The starting design was an 88-residue minibinder that had no reliably predicted position on its target, a bacterial iron-only hydrogenase system regulator (possibly a single domain of it).

Target sequence: MEQDEMDSRVAVASIIVEEPDSVAELNDILHEYRDHIIGRMGLPYRERDIFIISVAMDGPQSVISAMTGKIGQLAGVSAKTAYSNV

Starting binder sequence: SKLDVIKEFLREELEWLFPLFAEAAKNDKDAEFTIEYISGDKVFVVIVLKADLTIEVEQKAKKLSKDQQELIDTVINALKKGVAKAKQ

Backbone model:
């Protein structure tokens, strides 16, 4: 707890889903890391057959990196993460 | 503070997502932009921006902490600003 608080970051993961078959796995990953998710925003963009998700997180950088790494391995899913400086 | 950093990230994220939603809503009148505030397993507030630019808020938790209310107000205010710009 104490070490995690000193290493904690705020981050936003911006996730684009182009393969709808990956949505179930994506949701499973988000559920696995739910204790570090403070909010999410979802937007379907049906004209281009994509779904855009933003996920705000608070936790150790290692935890955030683990989640975004898992998400980035999913077929048709890309993710970018912006980290806080503090 | 962490709260201030989170609020700024939410403002920045909404700034780029809102125009994408507004464009999507032109071609999909059932489109919804959904924002969920989560603590552990529980969603405590859901905010929905509809295709007609109506903002709906459902508070699922009986009480909100001061910090939770500040985060929710940040998103609602950012959405209202986006709606006002879209009507110009």
């Amino acid at each position: 707890m104490e070490q995690d608080e000193m290493d904690s970051r705020v981050a936003v993961a911006s996730i684009i889903v182009e393969e709808p078959d990956s949505v179930a796995e994506l949701n499973d990953i988000l559920h696995e890391y739910r204790d570090h998710i403070i909010g999410r925003m979802g937007l379907p963009y049906r004209e281009r057959d994509i779904f855009i998700i933003s996920v705000a997180m608070d936790g150790p950088q290692s935890v955030i990196s683990a989640m975004t790494g898992k998400i980035g391995q999913l077929a048709g899913v890309s993710a970018k993460t912006a980290y806080s400086n503090v | 503070s962490k709260l201030d950093v989170i609020k700024e990230f939410l403002r920045e994220e909404l700034e780029w997502l809102f125009p994408l939603f507004a464009e999507a809503a032109k071609n999909d009148k059932d489109a919804e932009f959904t924002i969920e505030y989560i603590s552990g397993d529980k969603v405590f507030v859901v905010i929905v921006l509809k295709a007609d630019l109506t903002i709906e808020v459902e508070q699922k938790a009986k009480k909100l902490s001061k910090d939770q209310q500040e985060l929710i107000d940040t998103v609602i205010n950012a959405l209202k600003k986006g709606v006002a710009k879209a009507k110009q």

All structures here, and all gains, losses and ties in binding, are computational estimates rather than measurements. Each mutant was made from and compared with the template, meaning the best design so far.

## Mutant 1: L17N

L17N was flagged as possibly making no difference to predicted affinity. The asparagine, in the binder's first helix, only grazed target L43, I52 and S54, and the leucine had no dependable contacts for comparison. The starting design remained the template.

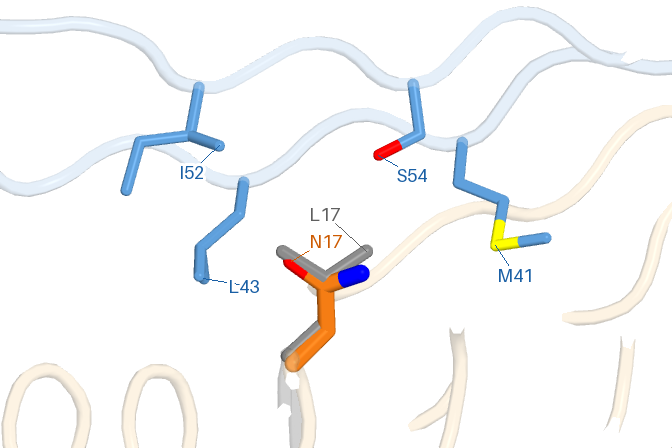
L17N, with the old side chain in gray, the new one in orange, and target M41, L43, I52 and S54 in blue. Dashes in these pictures mark polar contacts in a single prediction; the text counts only contacts that most of the models share.

## Mutant 2: K2R and T34N

In silico, K2R in the first helix and T34N in the first strand left affinity about the same. Neither altered the charge, and the binder still lacked a settled position. They were not kept.

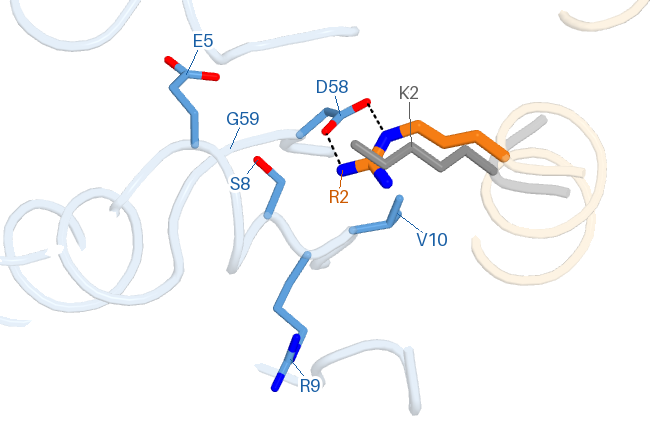
K2R beside target S8, R9, V10 and D58.

## Mutant 3: L17T and E36F

For this binder, L17T with E36F was predicted to hinder binding. The pair shortened a helix side chain and replaced an acid on the strand with an aromatic ring. With neither design reliably placed, contacts could not explain the loss.

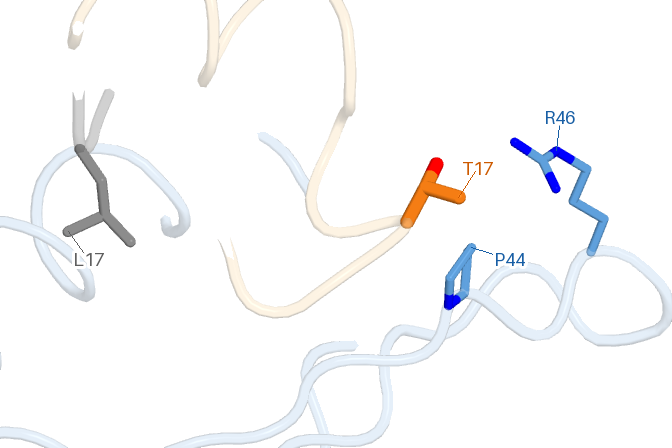
L17T near target P44 and R46, with the old binder laid onto the new pose.

## Mutant 4: L14V

According to the model, L14V likely enhanced binding by a large margin. The binder now took a defined position, with this helix valine resting against target M41. The shorter hydrophobic side chain may have let the helix settle over the methionine where leucine could not. This mutant became the template.

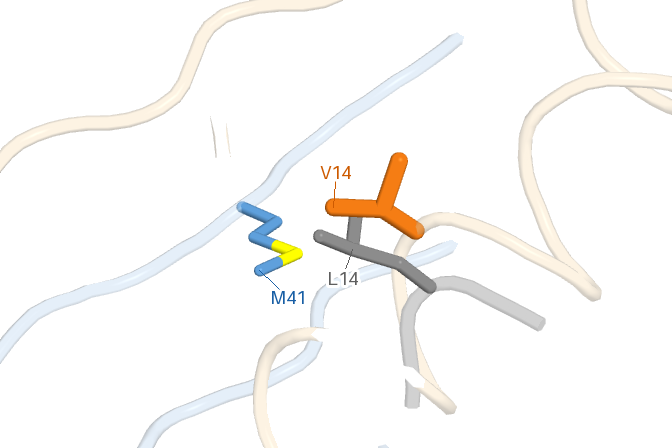
L14V next to target M41.

## Mutant 5: F9V and Y37L

The predicted affinity of the F9V and Y37L mutant came out far ahead of the template's. On the helix, F9 had covered target V10, A11 and V12, whereas valine met only V10. On the strand, leucine skimmed target I38 and G39 as tyrosine had, while binder I38 shifted from target G39 and R40 onto target I38.

Shedding bulk perhaps improved the fit, though neither mutation could be credited alone. Both were carried forward.

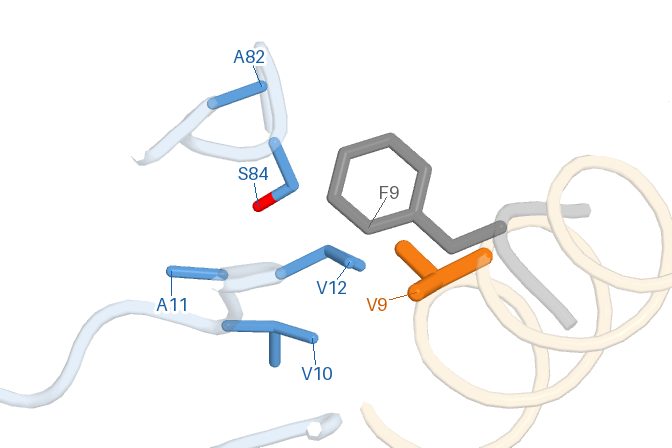
F9V with target V10, A11 and V12.

## Mutant 6: L20Q and I35F

L20Q with I35F drew a flag for a possible large loss of predicted affinity. Helix position 20 stayed at the fringe, near target Y45 and I52. On the strand, F35 met target M41 as isoleucine had, but binder V14 and F33 lost that methionine, and binder L17 lost target L43. The ring may have crowded its neighbors away. The pair was dropped.

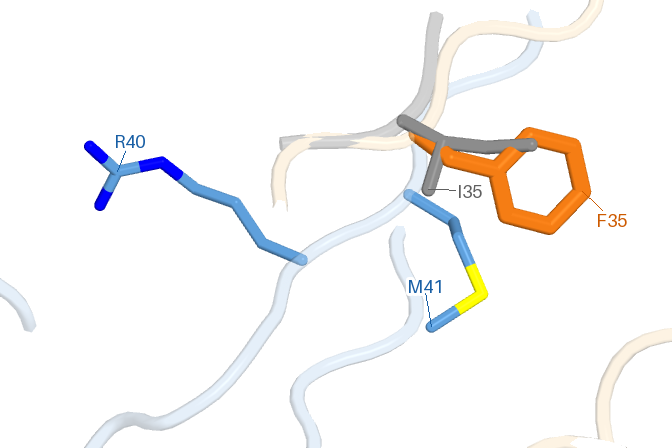
I35F beside target R40 and M41.

## Mutant 7: E13N and F33Y

In silico, E13N with F33Y lowered affinity sharply. On the helix, N13 kept the glutamate's packing against target V12 and M41 and its hydrogen bond to target S54. On the strand, Y33 held target L43 but lost M41, as did binder V14 and L17. Loosening the cluster around that methionine plausibly outweighed new contacts elsewhere.

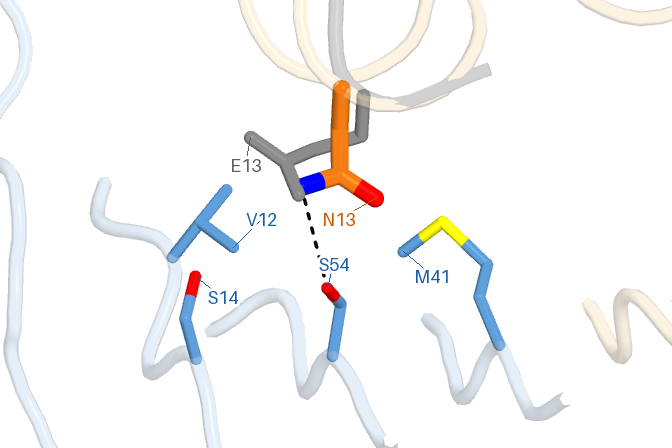
E13N among target V12, S14, M41 and S54.

## Mutant 8: I6Y and I35W

I6Y with I35W was expected to hinder this binder severely. On the helix, Y6 retained target V10 and I38 and added a hydrogen bond to target D58. W35 still lay against target M41, but binder E13 and V14 no longer did. As in mutant 6, this suggested too little room for a ring at position 35, although neither mutant tested that alone.

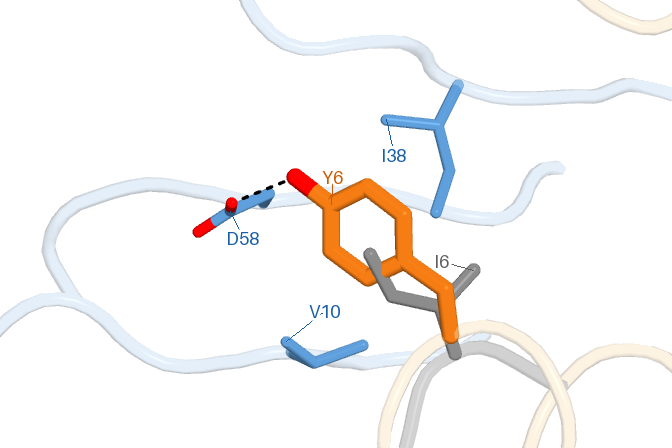
I6Y with target V10, I38 and D58.

## Mutant 9: D41G

By the model's account, D41G likely strengthened binding. This binder loop aspartate had formed a salt bridge with target R34, but also sat close to the negatively charged target D35. Glycine only brushed the two. Relief from repulsion, or a more flexible loop, may have been worth more than the salt bridge. D41G joined the template.

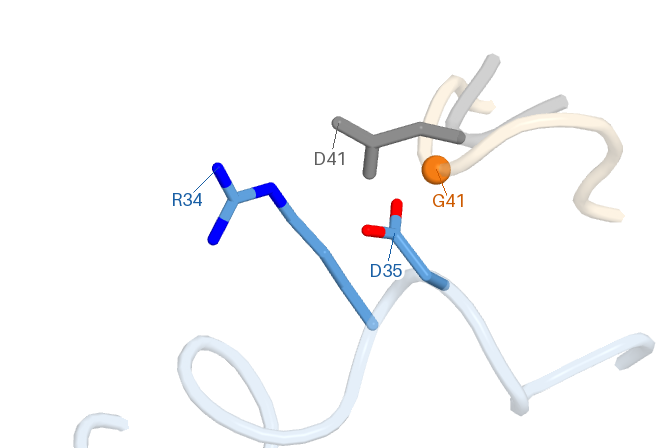
D41G opposite target R34 and D35.

## Mutant 10: F33I and L37A

Set against the template, the F33I and L37A mutant came out about even in computed affinity. F33 had pressed against target M41 and L43, whereas isoleucine hardly reached target G42 and L43. Strand position 37 remained marginal. New packing of binder W16 against target S14 and I52 may have compensated. The template stayed as it was.

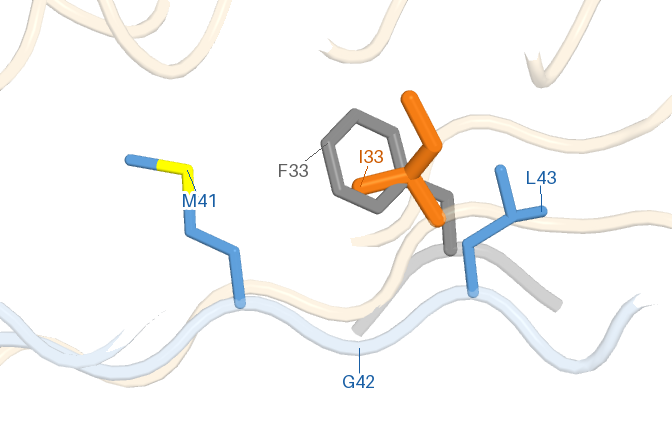
F33I near target M41, G42 and L43.

## Mutant 11: A31V

The prediction flagged A31V for a possible loss of affinity. The loop alanine had scarcely reached target P44, and valine packed against it. However, binder L17 and F33 came off target L43, and binder D28 stopped packing against target R46. One local gain apparently cost the fit around it.

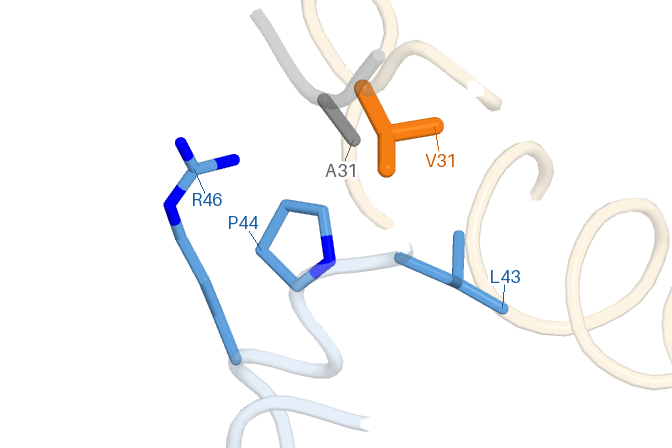
A31V with target L43, P44 and R46.

## Mutant 12: L10Y and G41N

In silico, L10Y with G41N reduced affinity. Helix residue L10 had contacted target M41; tyrosine added target I38 and A56, plus a hydrogen bond to that isoleucine's backbone. N41 packed against target R34 and D35 and hydrogen-bonded to the latter. These added contacts did not explain the decline, although seating polar groups can cost more in lost hydration than it returns.

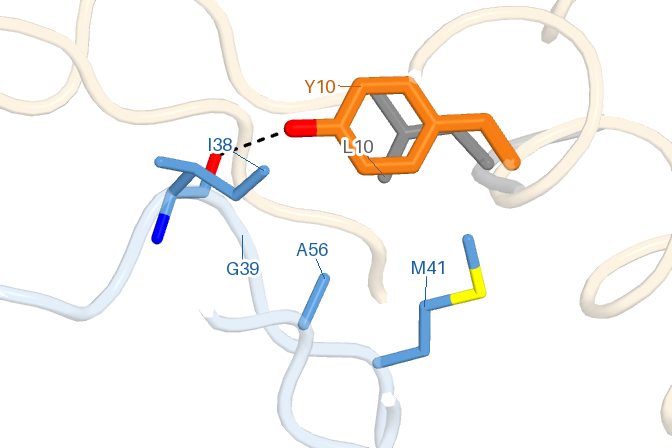
L10Y among target I38, G39, M41 and A56.

## Mutant 13: L10F and W16K

For this binder, L10F with W16K was predicted to help binding. Where leucine had met only target M41, phenylalanine also covered I38, G39 and A56, a nonpolar patch that plausibly suited a ring without a hydroxyl. Further along the helix, W16 had lacked a steady partner, while lysine hydrogen-bonded to target S14. Either mutation could have contributed, and both entered the template.

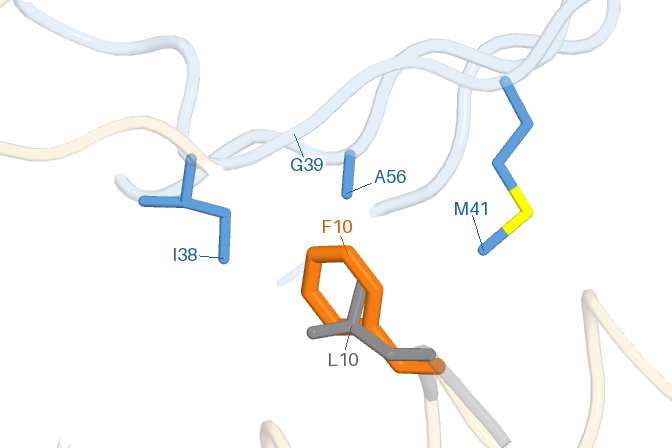
L10F among target I38, G39, M41 and A56.

## Mutant 14: E13T and E36D

The model suggested that E13T with E36D likely had little effect on binding. T13 kept target M41 but gave up target V12 and the hydrogen bond to S54, so that bond seemed dispensable here. On the strand, D36 preserved both the backbone hydrogen bond and the salt bridge to target R40. Neither mutation was kept.

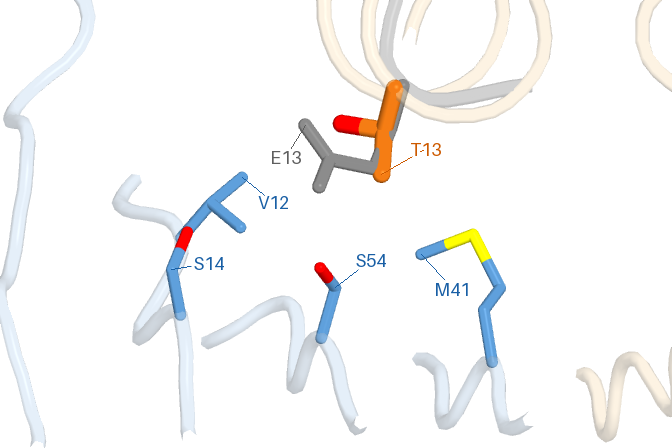
E13T with target V12, S14, M41 and S54.

## Mutant 15: F10L and F33S

In modelled affinity, the F10L and F33S mutant fell behind the template. Leucine surrendered the patch that F10 had covered, barely reaching target A56. S33 traded packing against target M41 and L43 for a hydrogen bond to the backbone of target G42. Removing both rings probably sacrificed too much hydrophobic contact.

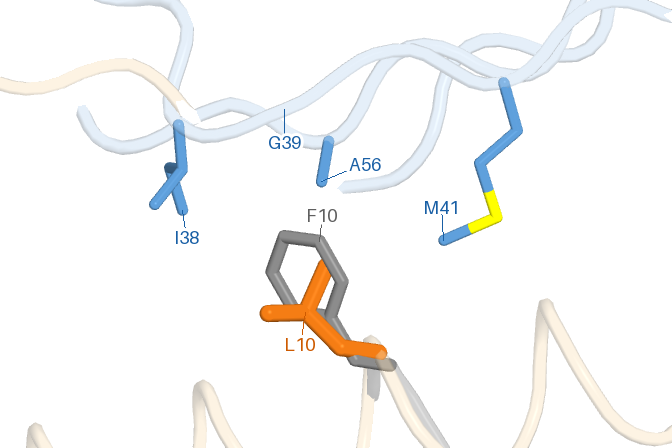
F10L near target I38, G39, M41 and A56.

## Mutant 16: K2H and A24I

K2H with A24I was flagged as possibly neutral for predicted affinity. Histidine replaced the lysine's salt bridge to target D58 with a hydrogen bond and lost target V10. Toward the helix's other end, I24 kept target Y45 and added L43. Losses and gains may have cancelled, and the template was unchanged.

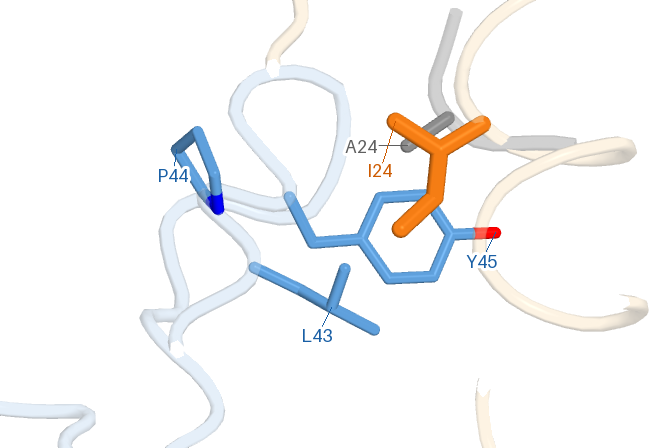
A24I beside target L43, P44 and Y45.

## Mutant 17: E23D

In silico, E23D did not appreciably alter affinity. The shorter helix acid still lay against target Y45 and gained a hydrogen bond to it. It also stayed near the like charge of target E47, to which binder N27 lost its hydrogen bond. This looked like an even trade and was not carried forward.

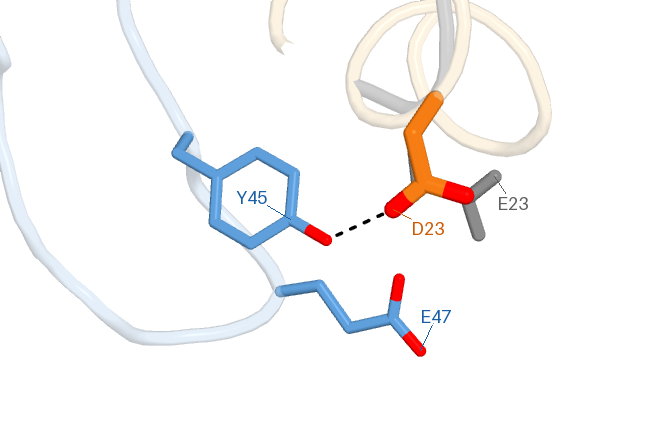
E23D with target Y45 and E47.

## Mutant 18: V9T

For this binder, V9T was predicted to be binding-neutral and was not adopted. Threonine rested against target V10 just as the similarly shaped valine had, suggesting that this helix position tolerated a hydroxyl.

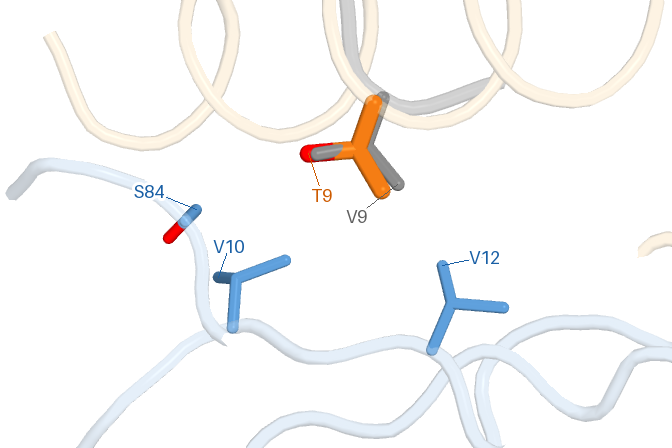
V9T near target V10, V12 and S84.

## What the target wants from a binder

The best design was mutant 13, which carried F9V, L10F, L14V, W16K, Y37L and D41G and was predicted to bind far better than the start.

Final binder sequence: SKLDVIKEVFREEVEKLFPLFAEAAKNDKDAEFTIELISGGKVFVVIVLKADLTIEVEQKAKKLSKDQQELIDTVINALKKGVAKAKQ

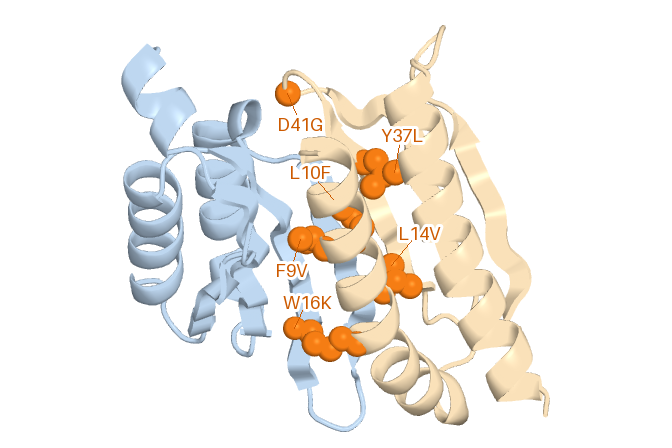
The whole final complex, with the target in pale blue, the binder in pale orange and the side chains that differ from the start as orange spheres.

The predictions favored a binder that paired its first strand with a target strand and packed its first helix alongside. Binder T34, E36 and I38 made backbone hydrogen bonds to target G42, R40 and I38, respectively. Target M41 was the hub, surrounded by binder F10, E13, V14, L17, F33 and I35, while binder V5, I6 and V9 covered target V10.

The clearest preferences, each isolated by a single mutation, were valine over leucine at binder position 14, glycine over aspartate at 41, and alanine over valine at 31. Paired mutations pointed less firmly to a small branched residue at 9, phenylalanine at 10, lysine at 16, isoleucine at 35 and a nonpolar side chain at 33. Around this core, binder K2, D28 and E36 met opposite charges on target D58, R46 and R40.

The predictions argued against bulk that displaced neighbors from target M41 or L43, and more tentatively against rings at binder position 35, hydroxyls at 33 and an acid beside target D35. Extra contacts or hydrogen bonds alone were no guarantee of better predicted binding.